The surface this nanobody covers is a largely helical patch, edged by loops, where acidic and basic side chains mix with exposed aromatic rings. It belongs to a lipoate-protein ligase from Treponema sp. J25. All structures and outcomes here are computed predictions, untested by experiment.

The target sequence: MFMIFSFVGKKENTKLIRGTVELTLDGCIKHIQIRGDFFIYPEDALEYIEKSLEGSSLSDVARRFSWALEECGAEALGINGEALQIILQEAFHSQDKPAKEGR

The starting nanobody: QVQLVESGGGLVQAGASLRLSCAASGSISKYIIVSMGWYRQAPGKQRELVAAINVPLNRLNYADSVKGRFTISRDRAKNMVYLQMNSLKPEDTAVYYCNFKLRNDDYPLNSWGQGTQVTVSS

Predicted complex (target, then binder):
């Protein structure tokens, strides 16, 4: 059982951040794709960050994003963990009813 | 609760080779390994990076002074990390320390070995 929804947003000092997220019934990330106009280097760091967020609740995203950046020595411009967390939480709370599989 | 034990140090002549080994033991399975590497410290100098493996991106880093002469490698099954040191020079003389950077869901852990002496005579 899972919930899939899209997110999109822009916060202070960020570029556009968008993507899709799959949550377990307990509200933990099962899968996430993060896209947008931001820059992350080296190029394979984004996939590592996405994988590192798996298992996190939405309230842990800011901390886990920052850890993943440090662990792989990555640089991020136009995205940060706090902004991503707020955008995800806003998208989650905008769900009127439990979402069907798909978006 | 991760212990690191280095071995393979010693006294050798310039131009010789040595292979350092580092064995990790204890509660290592409770952590994700983020980095494995070797640092060295010569008398009166600061500890410096020699070689490291960035595990998340599977990338190797070497100090400029050892590139082409030293090779870092690991054995994932045994939680071992190695440093093959070829064409040793007197300036490689130092205590060599194994370092693992680890984490779990709650906190990072930075574990160090006690060091192994490498002495290169001319």
């Amino acid at each position: 059982m899972f919930m899939i929804f899209s997110f999109v947003g822009k916060k202070e000092n960020t570029k556009l951040i968008r993507g899709t997220v799959e949550l377990t019934l307990d509200g933990c990330i099962k899968h996430i794709q993060i896209r947008g106009d931001f820059f992350i280097y080296p190029e394979d760091a984004l996939e590592y960050i996405e994988k590192s967020l798996e298992g996190s609740s939405l309230s842990d995203v800011a901390r886990r994003f920052s850890w993943a950046l440090e662990e792989c020595g990555a640089e991020a411009l136009g995205i940060n963990g706090e902004a991503l967390q707020i955008i995800l939480q806003e998208a989650f709370h905008s769900q009127d009813k439990p979402a069907k599989e798909g978006r | 609760q991760v212990q690191l034990v280095e071995s393979g140090g010693g006294l050798v002549q310039a131009g010789a080779s040595l292979r350092l080994s580092c064995a990790a033991s204890g509660s290592i399975s409770k952590y994700i390994i983020v980095s494995m590497g070797w640092y060295r410290q010569a008398p009166g100098k600061q500890r410096e990076l020699v070689a490291a493996i960035n595990v998340p991106l599977n990338r190797l880093n070497y100090a400029d002074s050892v590139k082409g002469r030293f090779t870092i490698s690991r054995d994932r099954a045994k939680n071992m990390v190695y440093l093959q040191m070829n064409s040793l020079k007197p300036e490689d003389t130092a205590v060599y320390y194994c370092n693992f950077k680890l984490r779990n869901d709650d906190y990072p852990l930075n574990s160090w070995g006690q060091g192994t002496q490498v002495t290169v005579s001319s």

Residues are numbered sequentially along each chain, not by an antibody scheme. In the binder's CDR2 loop, Pro56 and Leu57 lie around the target's Cys72, and Arg59 forms a salt bridge with the target's Asp44. All three binding loops meet at the target's Glu71: Val34 rests against it, Asn54 hydrogen-bonds to its backbone, and Arg103 pairs with its charge. Each mutant is made from the running best, initially this design.

## Tyrosine at 57

What does tyrosine in place of the binder's Leu57 do? The mutant ranks far lower. Leucine nestles against the target's Pro42, Asp44 and Cys72, whereas tyrosine leaves the nanobody without a reliable predicted position. A long, rigid ring may fit poorly here.

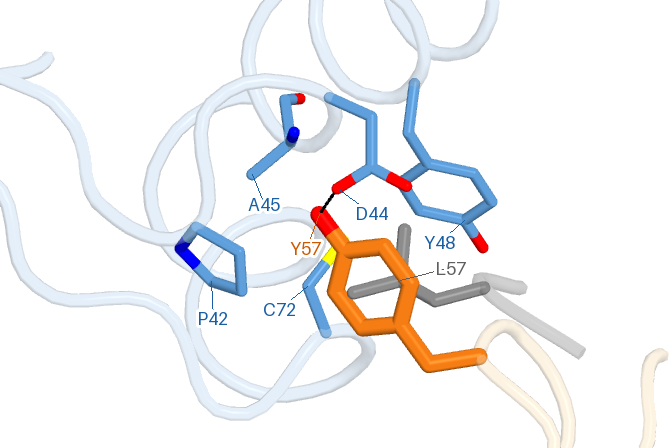
Tyrosine (orange) replaces Leu57 (gray), with the target's Pro42, Asp44, Tyr48 and Cys72 in blue. Dashes in these pictures mark polar contacts in a single prediction; the text follows the consensus of the predictions, so the two can differ.

## Tryptophan at 57

How about tryptophan in place of Leu57? This also ranks far below the running best. No convincing arrangement replaces leucine's contacts, which again suggests trouble with bulk or shape.

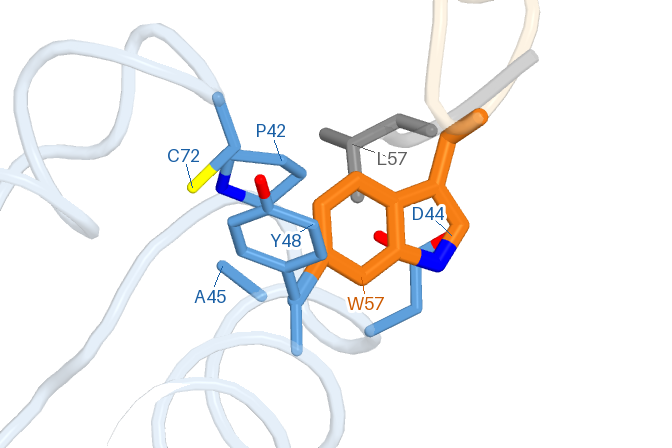
Tryptophan replaces Leu57 beside the target's Pro42, Asp44 and Cys72.

## Positions 34, 56, 103 and 107

What happens with proline in place of Val34, alanine for Pro56, glycine for Arg103 and lysine for Tyr107? The design ranks lower, and its placement is uncertain. The first three original residues all touch the target's Glu71, and glycine cannot keep the salt bridge, but no single mutation can be blamed.

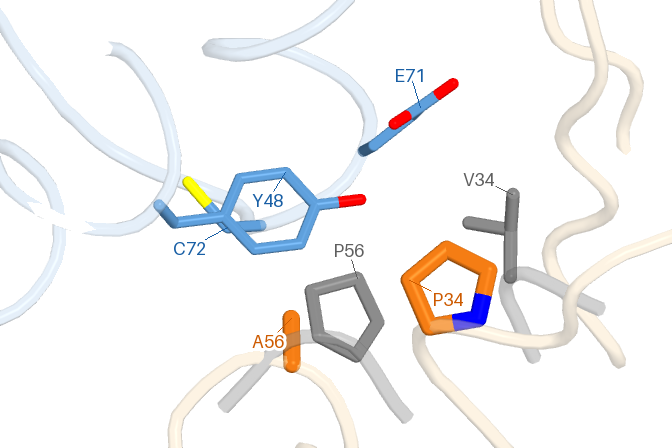
Alanine replaces Pro56 and proline replaces Val34, near the target's Tyr48, Glu71 and Cys72.

## Positions 30, 56, 103 and 105

And glycine in place of Lys30, with valine for Pro56, lysine for Arg103 and valine for Asp105? Together they rank far lower. Originally, Pro56 meets the target's Tyr48, Glu71 and Cys72, and Arg103 meets its Trp67 and Glu71, while the other two make little contact. Lysine keeps the charge but lacks arginine's flat, branched tip. That could matter, though there is no dependable complex to inspect.

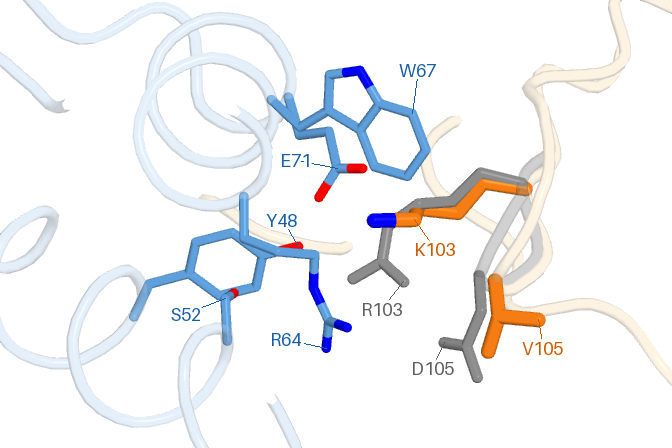
Lysine for Arg103 and valine for Asp105 are overlaid on the earlier pose, by the target's Arg64, Trp67 and Glu71.

## Tyrosine at 105

How does tyrosine in place of Asp105 fare? It ranks lower. The aspartate only grazes the target's Arg63, Arg64 and Trp67, and the mutant cannot be placed with confidence, so the contacts leave the drop unexplained.

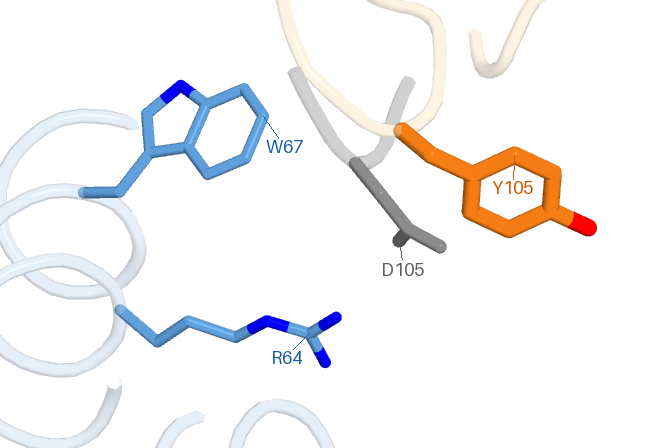
Tyrosine replaces Asp105 near the target's Arg64 and Trp67.

## Positions 34, 54, 56 and 107

What comes of isoleucine in place of both Val34 and Asn54, leucine for Pro56 and lysine for Tyr107? The result ranks far lower, with no settled binding geometry. Isoleucine's side chain cannot hydrogen-bond to the backbone of the target's Glu71 as asparagine's can, and the added bulk may crowd that area. These effects cannot be separated.

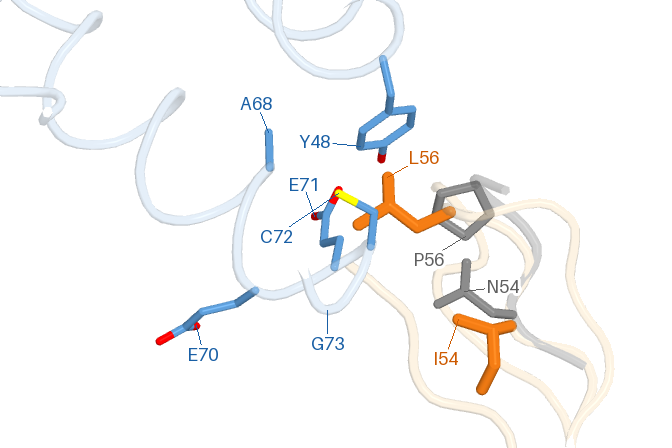
Leucine for Pro56 and isoleucine for Asn54 are overlaid on the earlier pose, by the target's Tyr48, Glu71 and Cys72.

## Phenylalanine at 57

Where does phenylalanine in place of Leu57 rank? Far lower than the running best. Leucine's fit against the target's Pro42, Asp44 and Cys72 gives way to an uncertain complex. Phenylalanine has no polar group, so the ring itself is the likelier problem.

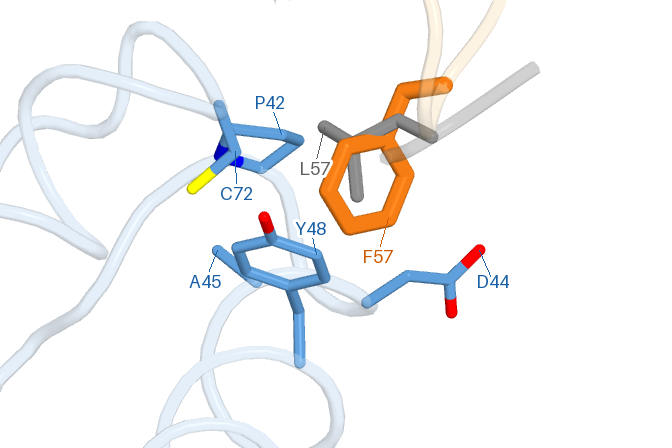
Phenylalanine replaces Leu57 beside the target's Pro42, Asp44 and Cys72.

## Arginine at 108

What does arginine in place of Pro108 do? The mutant ranks far higher and becomes the running best. Proline makes no lasting contact from this CDR3 position, but arginine lies against the target's Trp67 and forms a salt bridge with its Glu70. An aromatic ring beside an acid probably suits arginine, which offers both a packing surface and a positive charge.

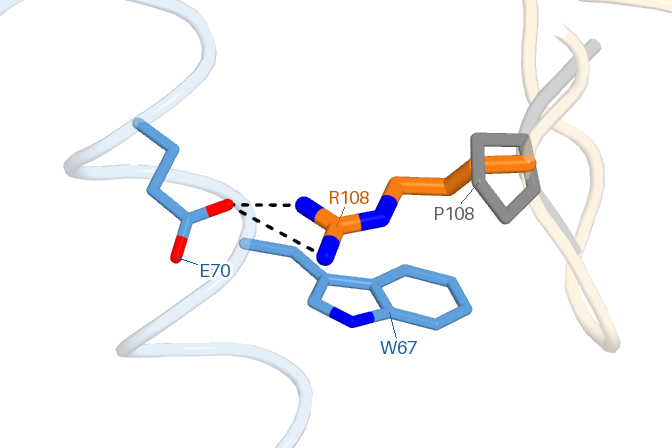
Arginine replaces Pro108 next to the target's Trp67 and Glu70.

## Tyrosine at 57, with Arg108

With Arg108 carried forward, how does tyrosine in place of Leu57 fare? It ranks far lower. Leucine here touches the target's Asp44 and Cys72, while the mutant has no trustworthy placement. The new CDR3 contacts apparently cannot compensate.

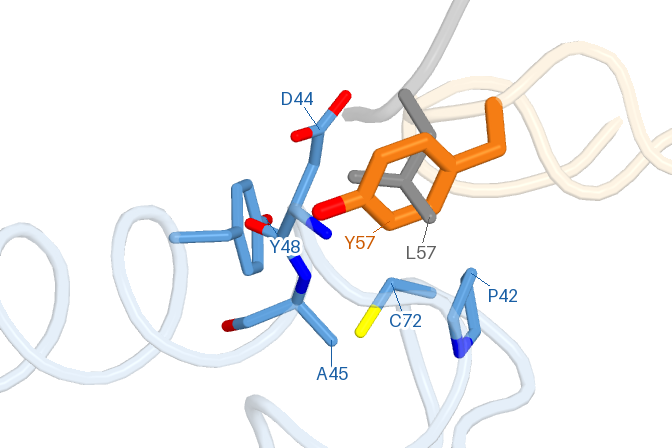
Tyrosine replaces Leu57 near the target's Asp44, Tyr48 and Cys72.

## Aspartate at 110

What about aspartate in place of Asn110? The ranking is essentially unchanged, and the running best keeps asparagine. Neither residue steadily touches the target, which probably explains why the added charge matters so little.

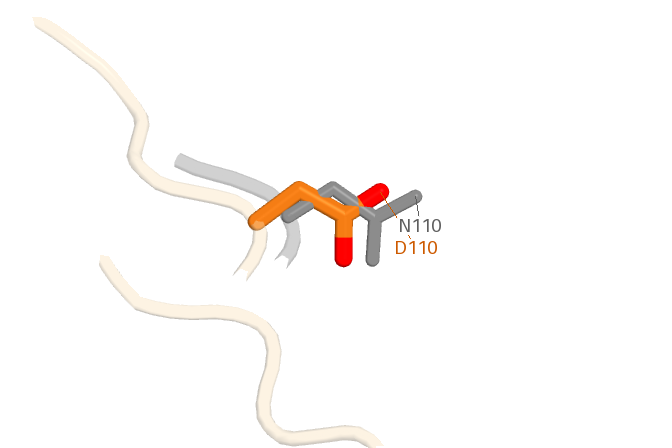
Aspartate replaces Asn110, with no target residue near enough to show.

## Phenylalanine at 57, with Arg108

What does phenylalanine in place of Leu57 do in this background? The design ranks far lower. The ring keeps leucine's contacts with the target's Asp44 and Cys72 and adds Pro42, Ala45 and Tyr48, while the binder's Arg59 loses touch with Pro42. The ring may be displacing its neighbor: touching more residues need not mean fitting better.

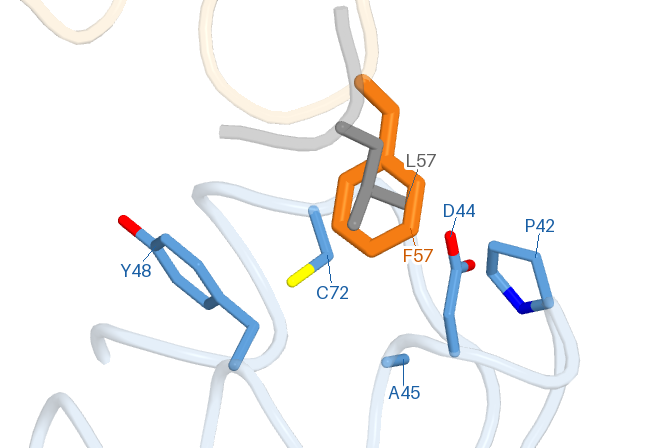
Phenylalanine replaces Leu57 among the target's Pro42, Asp44, Ala45, Tyr48 and Cys72.

## Proline at 103

How does proline in place of Arg103 compare? It ranks far below the running best, and its docking is unclear. The arginine now hydrogen-bonds to the target's Tyr48 as well as pairing with Glu71. Proline's side chain can do neither, and it may also bend CDR3.

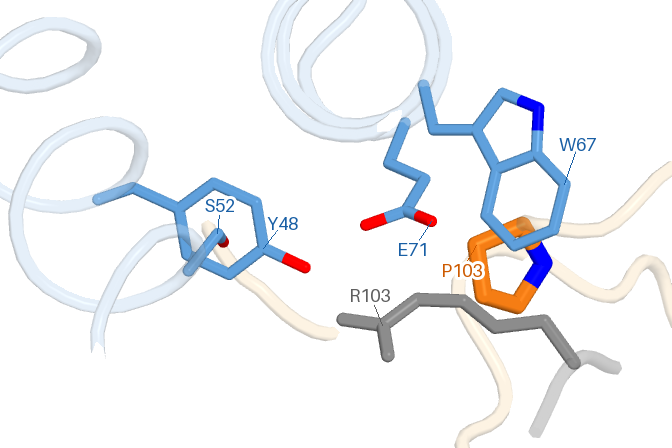
Proline for Arg103 is overlaid on the earlier pose, by the target's Tyr48, Trp67 and Glu71.

## Positions 54, 57, 107 and 108

What follows from methionine in place of Asn54, aspartate for Leu57, phenylalanine for Tyr107 and alanine for Arg108? This mutant ranks far lower and yields no reliable complex. Alanine cannot keep the salt bridge to the target's Glu70, and aspartate would bring a like charge toward its Asp44. Either could contribute, as could losing Asn54.

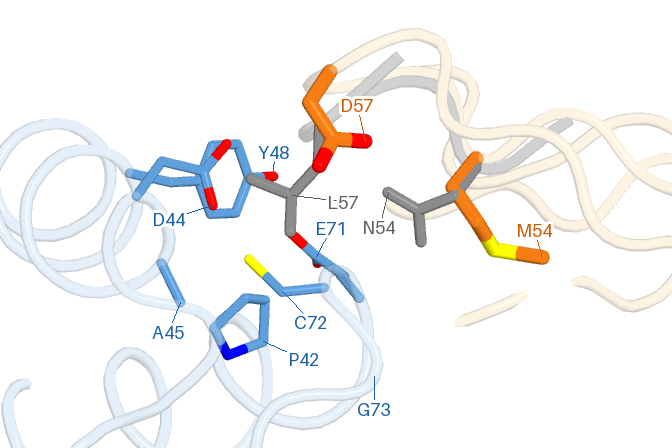
Aspartate for Leu57 and methionine for Asn54 are overlaid on the earlier pose, by the target's Asp44, Glu71 and Cys72.

## Positions 56, 103, 106 and 107

What of serine in place of Pro56, tyrosine for Arg103, glutamine for Asp106 and tryptophan for Tyr107? The combination ranks far lower, its position unresolved. Pro56 and Arg103 both engage the target's Tyr48 and Glu71, making their loss a likelier cause than the two peripheral changes.

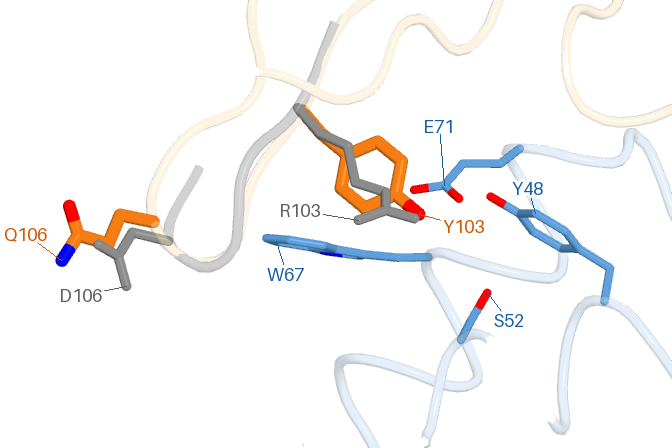
Tyrosine for Arg103 and glutamine for Asp106 are overlaid on the earlier pose, by the target's Tyr48, Trp67 and Glu71.

## Positions 54, 103, 107 and 108

And tyrosine in place of Asn54, with tryptophan for Arg103, isoleucine for Tyr107 and methionine for Arg108? These rank far lower, without a credible docked structure. Neutral side chains cannot replace the salt bridges to the target's Glu70 and Glu71, a plausible part of the explanation.

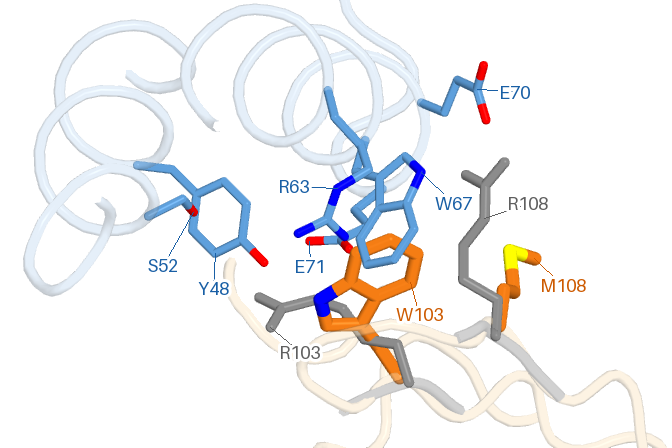
Tryptophan for Arg103 and methionine for Arg108 are overlaid on the earlier pose, by the target's Trp67, Glu70 and Glu71.

## Tyrosine at 104

What happens with tyrosine in place of Asn104? The mutant ranks far lower. Asparagine brushes the target's Trp67, while tyrosine finds no steady partner. The target's Arg63 also trades a hydrogen bond with the backbone of the binder's Asp105 for a salt bridge with Asp106, suggesting an unfavorable shift in the loop.

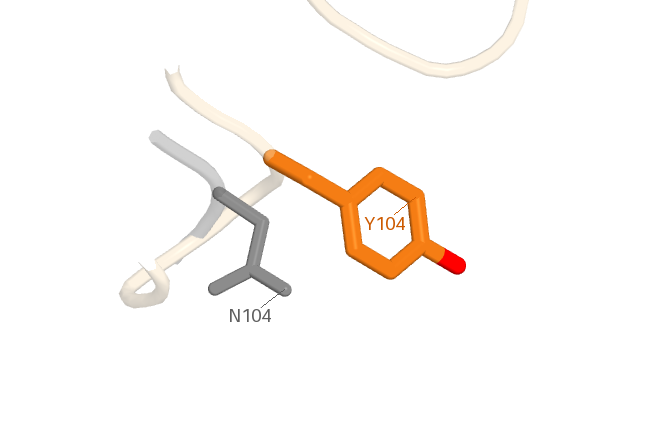
Tyrosine replaces Asn104, with no target residue near enough to show.

## Positions 103, 104, 105 and 108

How do methionine in place of Arg103, isoleucine for Asn104, glutamate for Asp105 and phenylalanine for Arg108 fare? They rank far lower, and the modelled complex is doubtful. Both arginines that pair with the target's glutamates are gone, which probably matters, although the other mutations may share the blame.

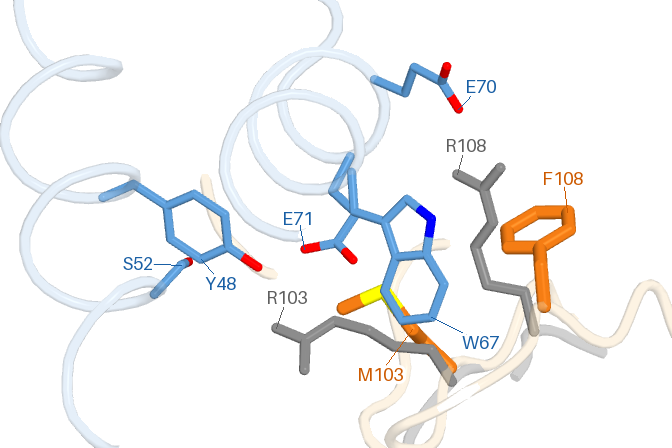
Methionine for Arg103 and phenylalanine for Arg108 are overlaid on the earlier pose, by the target's Trp67, Glu70 and Glu71.

## Positions 104 to 107

What comes of serine in place of Asn104, tyrosine for both Asp105 and Asp106, and valine for Tyr107? The mutant ranks higher and becomes the running best. Tyr105 keeps the backbone hydrogen bond to the target's Arg63 and now lies against the target's Ser56, Asp60 and Arg64, hydrogen-bonding to Asp60 and the backbone of Ser57. The other three positions still only skim the surface, and the binder's Pro56 regains contact with the target's Cys72.

Tyrosine's ring and hydroxyl seem suited to this polar patch. Yet the same mutation alone ranks lower in the starting design, so any benefit may depend on its new neighbors or on Arg108.

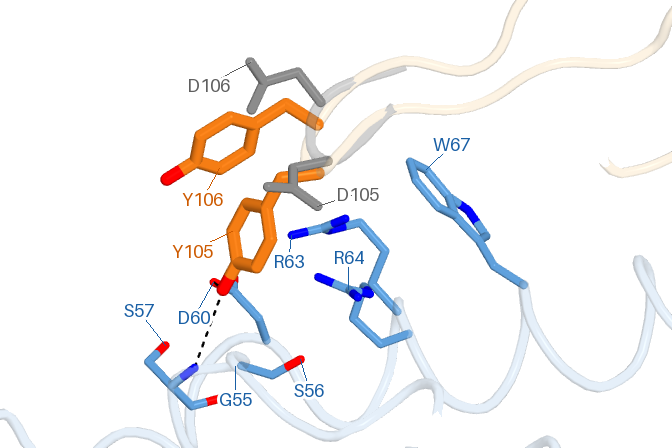
Tyrosines replace Asp105 and Asp106 near the target's Ser56, Ser57, Asp60, Arg63, Arg64 and Trp67.

## What this target wants

The best design overall carries Ser104, Tyr105, Tyr106, Val107 and Arg108. It ranks far higher than the start and has a confidently predicted interface.

Its sequence: QVQLVESGGGLVQAGASLRLSCAASGSISKYIIVSMGWYRQAPGKQRELVAAINVPLNRLNYADSVKGRFTISRDRAKNMVYLQMNSLKPEDTAVYYCNFKLRSYYVRLNSWGQGTQVTVSS

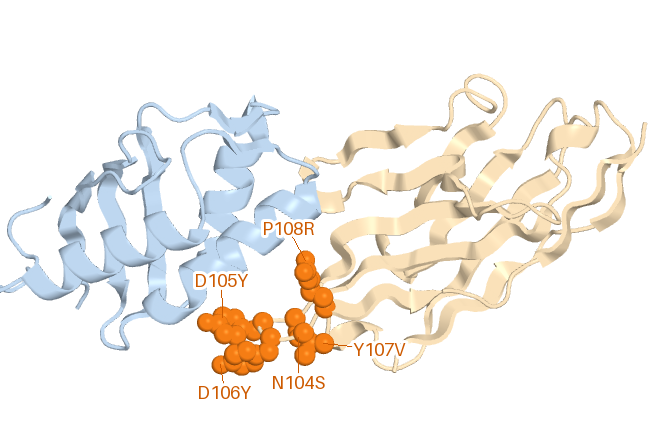
The whole complex shows the target in pale blue and the binder in pale orange, with changed side chains as orange spheres.

The predictions favor arginines at binder positions 103 and 108, each meeting an acid and an aromatic residue on the target: Glu71 and Tyr48 for the first, Glu70 and Trp67 for the second. Arg103 holds this place despite the like charge of the target's nearby Arg64. Tyr105 extends the interface, but is favored only in company with the other CDR3 changes.

Elsewhere, the favored design keeps compact Val34 and Pro56 and hydrogen-bonding Asn54 around the target's Glu71, and Arg59 opposite its Asp44, though none is tested alone. At binder position 57, leucine outranks every aromatic tried. The predictions argue against a ring there, against tyrosine at 104, and against trading the CDR3 salt bridges for hydrophobic bulk.